Designing a nanobody against a Demequina thioredoxin family protein

The target is a thioredoxin family protein from Demequina: MAPRVSLLVRAGCHLCADARALVEQECATADVDWREVDVDAHERLAERFGDEVPVVIVDQQVVGFWRIDPARLRAALQAGPGSVHA

The starting nanobody, numbered sequentially along its chain, is: QVQLVESGGGLVQAGGSLRLSCAASGYISNILGMGWYRQAPGKERELVAGILYSSDATYYADSVKGRFTISRDNAKNTVYLQMNSLKPEDTAVYYCAAWLILPEFEKYWGQGTQVTVSS

All structures and effects on binding described here are inferred from computational predictions, not measured.

The first design is L52P+W99S. In the starting nanobody, L52 in CDR2 and W99 in CDR3 both pack against target F65 and W66, and W99 also hydrogen-bonds to target E52. Introducing the pair is predicted to lower binding sharply, and no reliable complex emerges. Both swaps remove nonpolar surface from the same aromatic patch, so either or both could be responsible. The starting sequence remains the baseline.

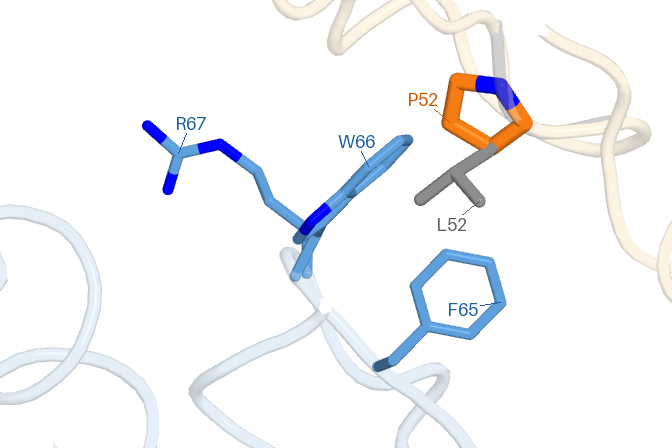
L52P is overlaid on the earlier pose near target F65, W66 and R67, with the old side chain gray, the new one orange and target residues blue. Only one of the repeated predictions is pictured each time, with dashes for its possible hydrogen bonds; the discussion ignores those that don't recur across predictions.

Next comes Y59V+E104T. Y59 in CDR2 rests against target W66, while E104 in CDR3 has no lasting contact. The pair appears beneficial to predicted binding and becomes the baseline. V59 still meets W66, and T104 stays clear of the target. A compact side chain may fit better beside W66, or losing a negative charge may help near acidic target residues, but this design cannot separate the two.

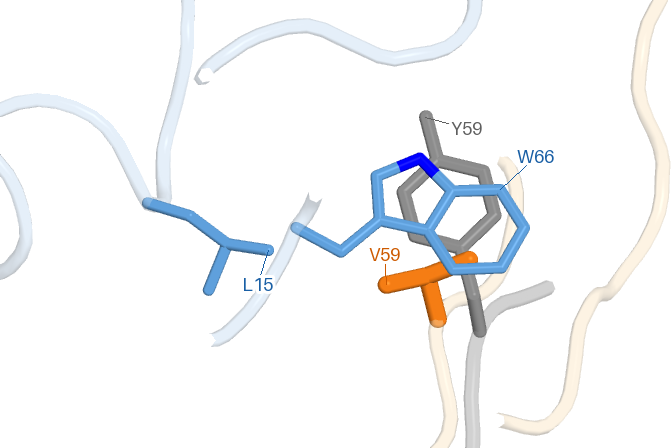
Y59V is shown with target L15 and W66.

W99->A removes the indole that bonds to target E52 and lies against F65 and W66. Our model estimates that the swap greatly diminishes binding, leaving no credible pose. A methyl group offers neither a broad face nor a hydrogen-bond donor, and the interface probably depends on at least one of these.

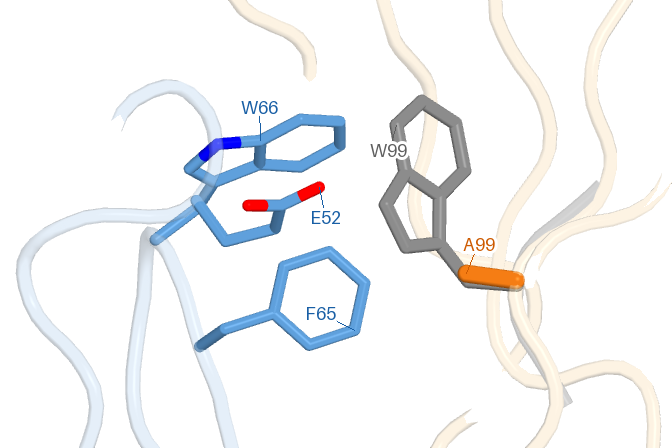
W99A is overlaid on the earlier pose beside target E52, F65 and W66.

F105->D changes a CDR3 residue whose ring sits among target F49, E52, V62 and F65 and whose backbone bonds to target R48. Introducing aspartate is expected to lower binding steeply, and the complex cannot be placed with confidence. A carboxylate here would be costly to bury among nonpolar groups and could repel E52.

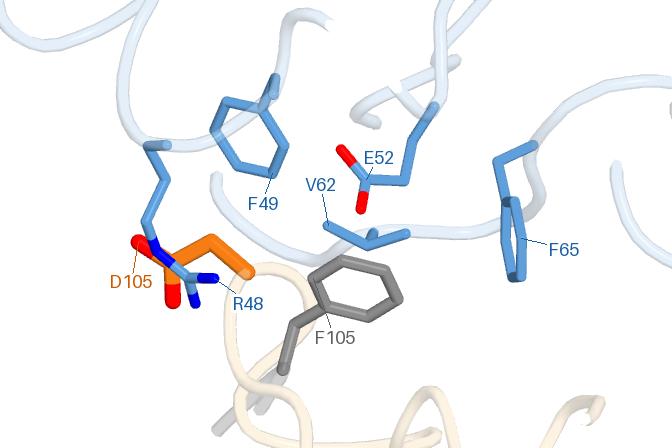
F105D is overlaid on the earlier pose among target R48, F49, E52, V62 and F65.

G50R+I51L alters neighboring CDR2 residues that only graze target W66. The pair appears highly detrimental to predicted binding, with no dependable pose. Arginine may need room that glycine leaves free, although the change at binder position 51 could also contribute.

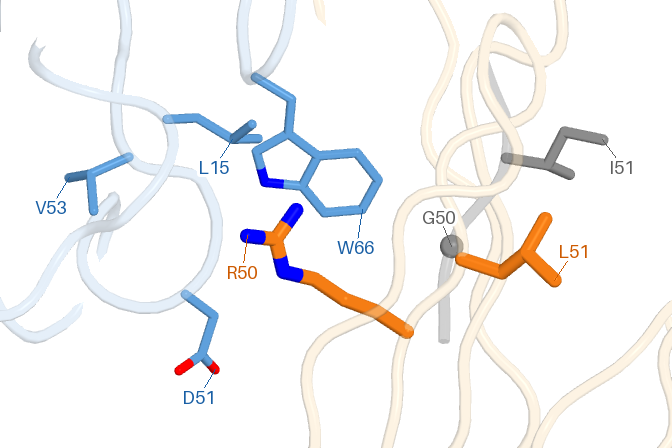
G50R and I51L are shown with target L15, D51, V53 and W66.

G50->Y changes the same glycine beside target W66, this time alone. Our model estimates a large loss of binding and again finds no convincing arrangement. A residue with little contact can still matter: the absence of a side chain may be what lets W66 approach.

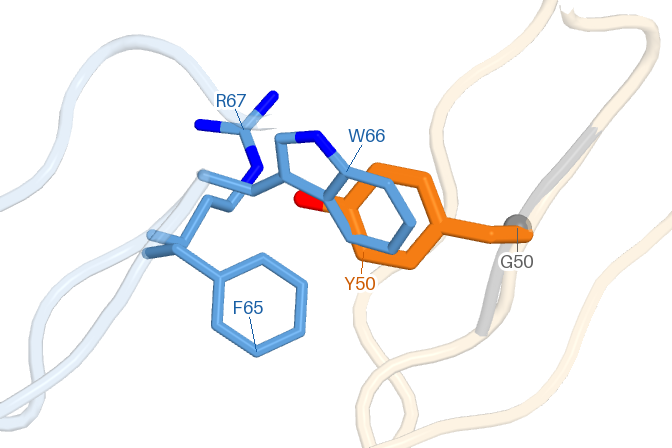
G50Y is overlaid on the earlier pose near target F65, W66 and R67.

V59Y+W99H restores the original tyrosine where valine touches target W66 and shrinks the ring that meets target E52, F65 and W66. Introducing both is predicted to lower binding substantially. H99 keeps the tryptophan's partners, including the hydrogen bond, while Y59 now touches target L15 instead of W66. Binder K107 gains packing against E52, but framework Y37 loses its bond to target D51, and framework L47 loses contact with that aspartate. The smaller ring may seat the nanobody differently, though the reversion shares the suspicion.

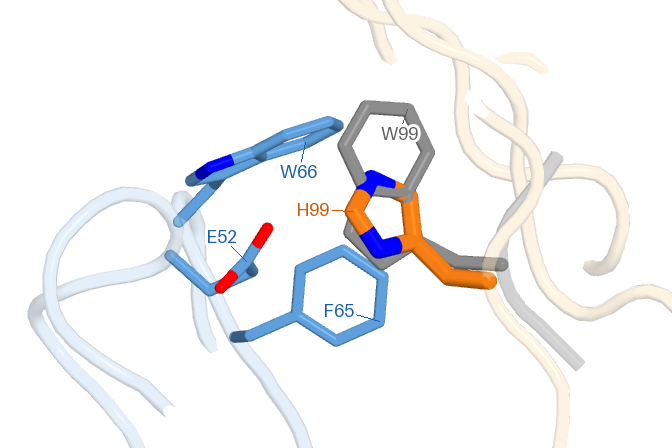
W99H is shown with target E52, F65 and W66.

W99->Y places another aromatic donor against target E52, F65 and W66. It appears strongly detrimental to predicted binding. Y99 retains those partners, and binder T58 and V59 pick up target R67 and L15, respectively, yet the same framework contacts with target D51 disappear. The indole's particular size and shape probably allow the CDR3 and framework contacts to form together.

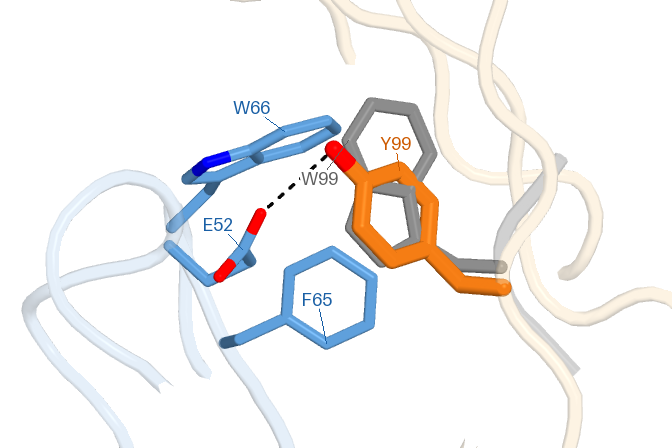
W99Y is shown with target E52, F65 and W66.

G50->V adds a short, branched side chain where glycine brushes target W66. Our model estimates that it diminishes binding. V50 does pack against W66, and binder S54 and S55 reach target D69, but binder Y37 and L47 both leave target D51. Valine may act as a wedge, gaining contact on one side of the interface while opening the other.

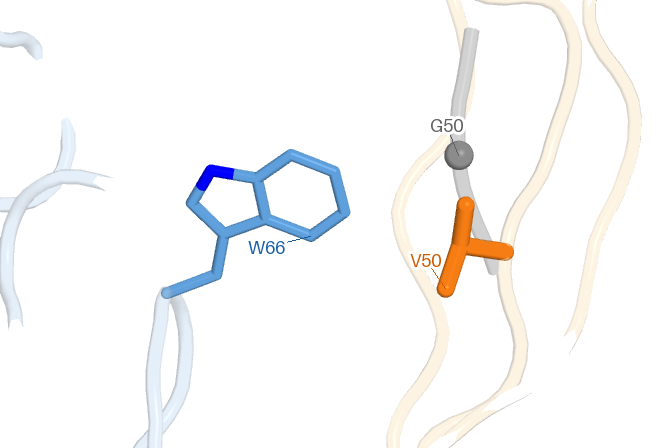
G50V is shown beside target W66.

In L52F+I101T, the leucine lies against target F65, W66 and R67, while the CDR3 isoleucine lightly touches target V62. Introducing these swaps is expected to lower binding. F52 keeps F65 and W66 but loses R67, and T101 has no persistent contact. Binder Y37 shifts its hydrogen bonding to the backbone of target D51 and to W66, binder L47 leaves D51, and binder F105 loses its bond to target R48. The rearrangement could reflect crowding by phenylalanine, the loss of a nonpolar side chain at 101, or both.

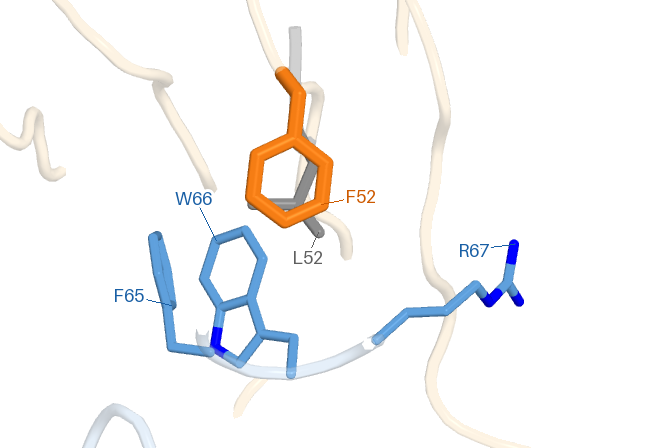
L52F is shown with target F65, W66 and R67.

F105->R puts a positive charge in place of the ring surrounded by target F49, E52, V62 and F65. It appears severely detrimental to predicted binding, and no trustworthy pose results. Arginine could in principle pair with E52, but it fares as aspartate did. This suggests that the site needs nonpolar packing and tolerates neither charge.

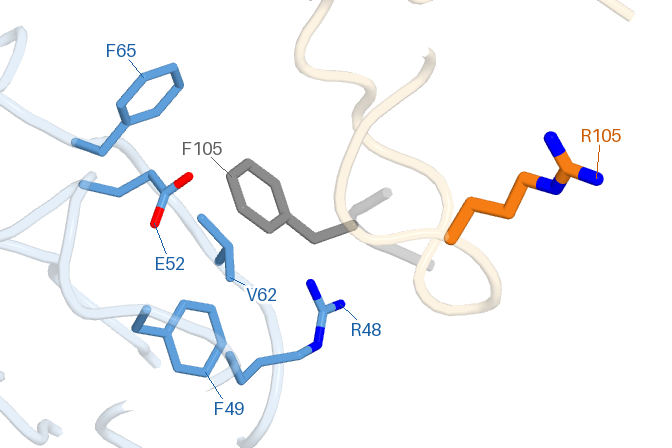
F105R is overlaid on the earlier pose among target R48, F49, E52, V62 and F65.

S54->F enlarges a CDR2 residue that has no regular contact with the target. Our model estimates that it boosts binding, and this design becomes the baseline. F54 lies along target R67, I68 and D69, a loop segment following W66. Even charged residues offer backbone and methylene groups for packing, so the ring probably extends the interface over surface that serine left uncovered.

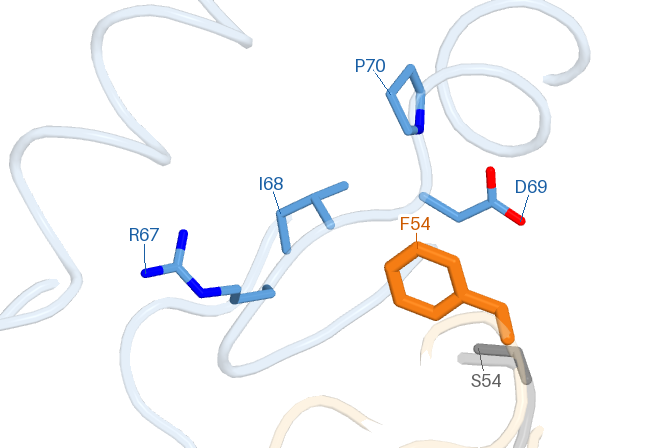
S54F is shown with target R67, I68, D69 and P70.

L52->P, now on its own, replaces the leucine touching target F65, W66 and R67. Introducing proline is predicted to lower binding markedly. P52 reaches only W66, and although binder S55 gains target R67, binder L47 loses W66. Proline is probably too short to span the patch, and its constrained backbone may distort CDR2.

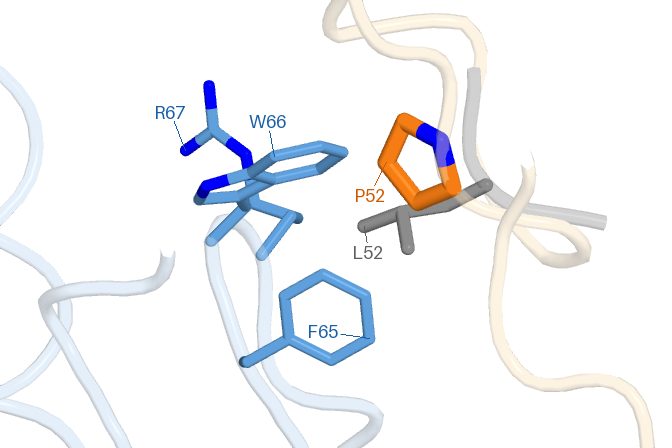
L52P is shown with target F65, W66 and R67.

F54K+V59L changes both the ring on target R67, I68 and D69 and the valine beside target W66. The pair appears detrimental to predicted binding. L59 still packs on W66, but K54 finds no stable partner, despite the nearby acidic D69. Lost ring packing is the likelier cause, though the larger residue at 59 may add to it.

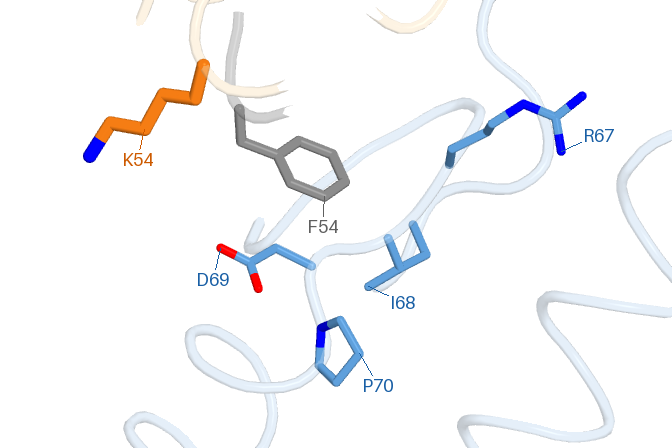
F54K is shown with target R67, I68, D69 and P70.

G50->N brings a small polar side chain to the glycine at the edge of target W66. Our model estimates that binding falls greatly, with no well-defined complex. Charged, aromatic, aliphatic and neutral polar replacements have now all accompanied losses here, which points to limited space or a need for glycine's backbone freedom.

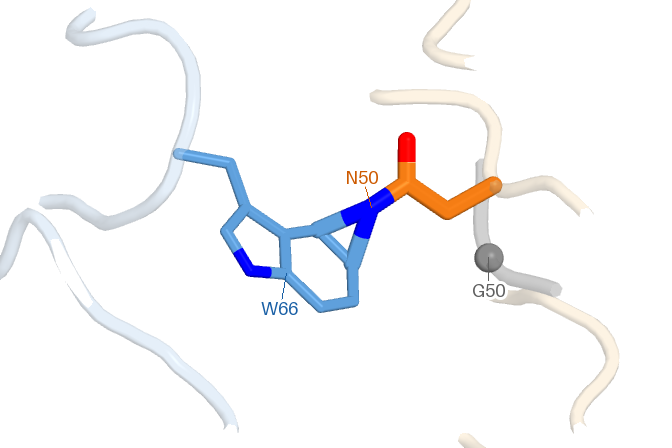
G50N is shown beside target W66.

A57->Q lengthens a CDR2 residue that rests against target R67. Introducing glutamine is expected to lower binding considerably. Q57 still touches R67, but binder F54 loses target I68 and binder L47 loses target D51. The longer side chain may push the partners out of register, although these modest contact changes do not fully explain so large a drop.

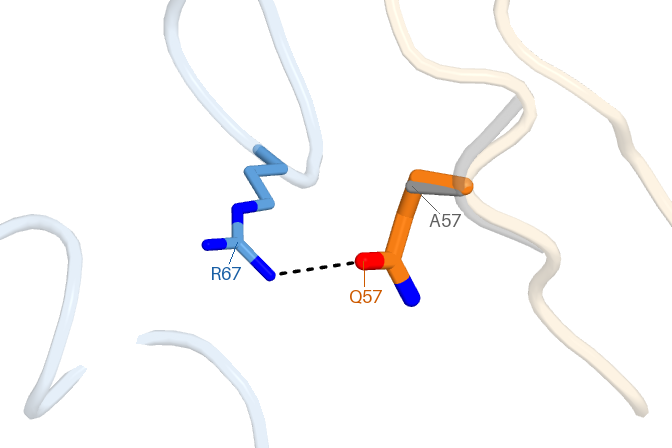
A57Q is shown beside target R67.

L32I+L52K changes the CDR1 leucine on target F65 and the CDR2 leucine on target F65, W66 and R67. The pair appears very detrimental to predicted binding and yields no reliable pose. Lysine would bring a positive charge against aromatic rings and close to R67, a plausible cause, but the altered branching at 32 cannot be excluded.

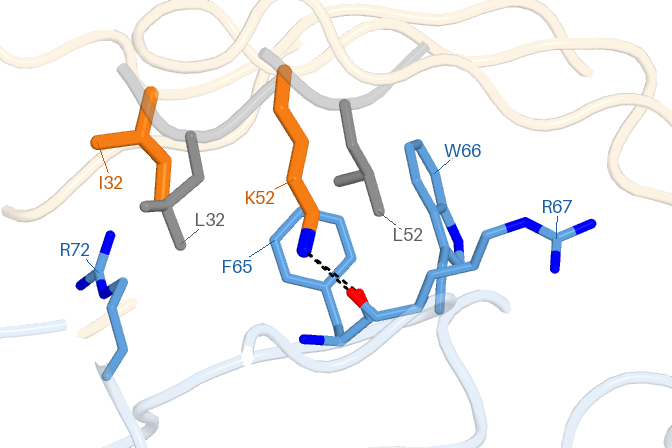
L52K and L32I are shown with target F65, W66, R67 and R72.

W99->R exchanges the indole on target E52, F65 and W66 for a flexible, charged side chain. Our model estimates that it sharply diminishes binding. R99 forms a salt bridge with E52, bonds to the backbone of target R48 and packs on target F49 and F65, but it leaves W66. The pose shifts: binder F54 moves from target R67 to R72, binder T58 and V59 meet R67, and the framework again loses its bond to target D51. An attractive charge pair evidently does not replace the fit of tryptophan.

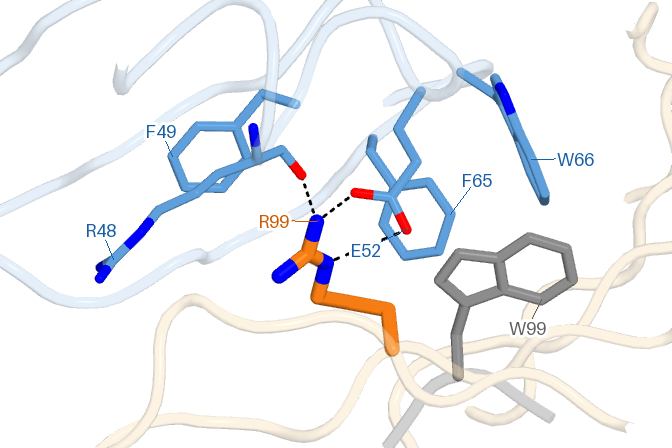
W99R is shown with target R48, F49, E52, F65 and W66.

F54->W enlarges the ring lying along target R67, I68 and D69. Introducing tryptophan is predicted to raise binding, and the swap is kept. W54 preserves those contacts, reaches target P70 and hydrogen-bonds to the backbone of R67. The indole probably suits this loop because it combines a wider face with an NH donor that phenylalanine lacks.

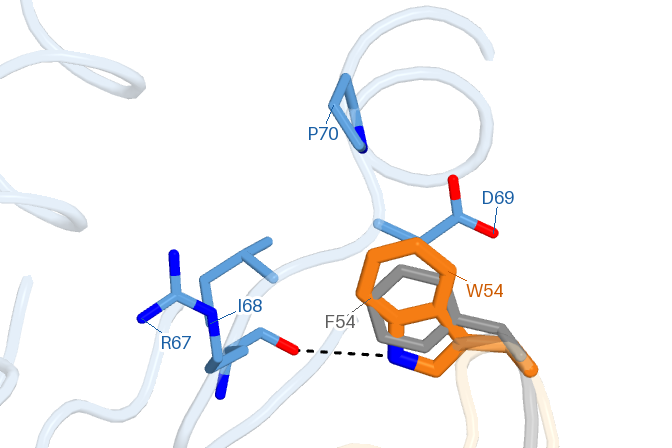
F54W is shown with target R67, I68, D69 and P70.

This last design is the best overall. It carries Y59V+E104T+S54W, has a confidently modelled interface and is predicted to bind far better than the starting nanobody.

Its sequence is: QVQLVESGGGLVQAGGSLRLSCAASGYISNILGMGWYRQAPGKERELVAGILYWSDATVYADSVKGRFTISRDNAKNTVYLQMNSLKPEDTAVYYCAAWLILPTFEKYWGQGTQVTVSS

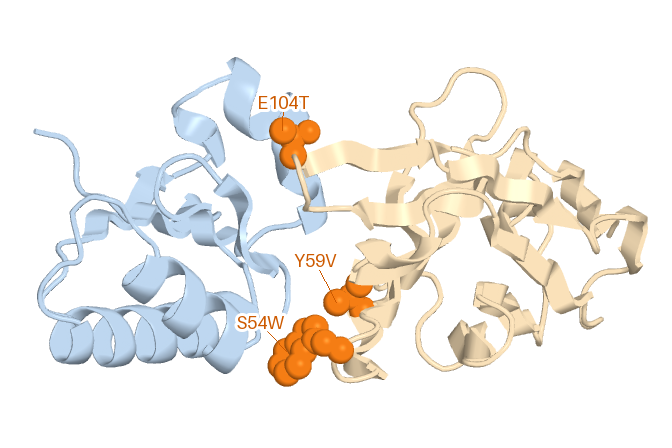
The final complex is shown with the target pale blue, the binder pale orange and the side chains that differ from the start as orange spheres.

The predictions favor a binder that covers target F65 and W66 with closely fitting nonpolar side chains. On the nanobody, that means tryptophan at 99, which also bonds to target E52, phenylalanine at 105 against target F49, V62 and F65, and leucine at 52, supported by L32. A large aromatic residue at 54, preferably tryptophan, extends the interface along target R67 to P70. Glycine at 50 and alanine at 57 are best left small, while valine at 59 and threonine at 104 are favored as a pair.

Around this core, the favored pose keeps binder Y37 and L47 on target D51 and a salt bridge from binder K107 to target E52. The predictions argue against charges at 99 or 105, smaller rings at 99, proline at 52 and added bulk at 50 or 57, and against new contacts that come at the cost of the framework's hold on D51.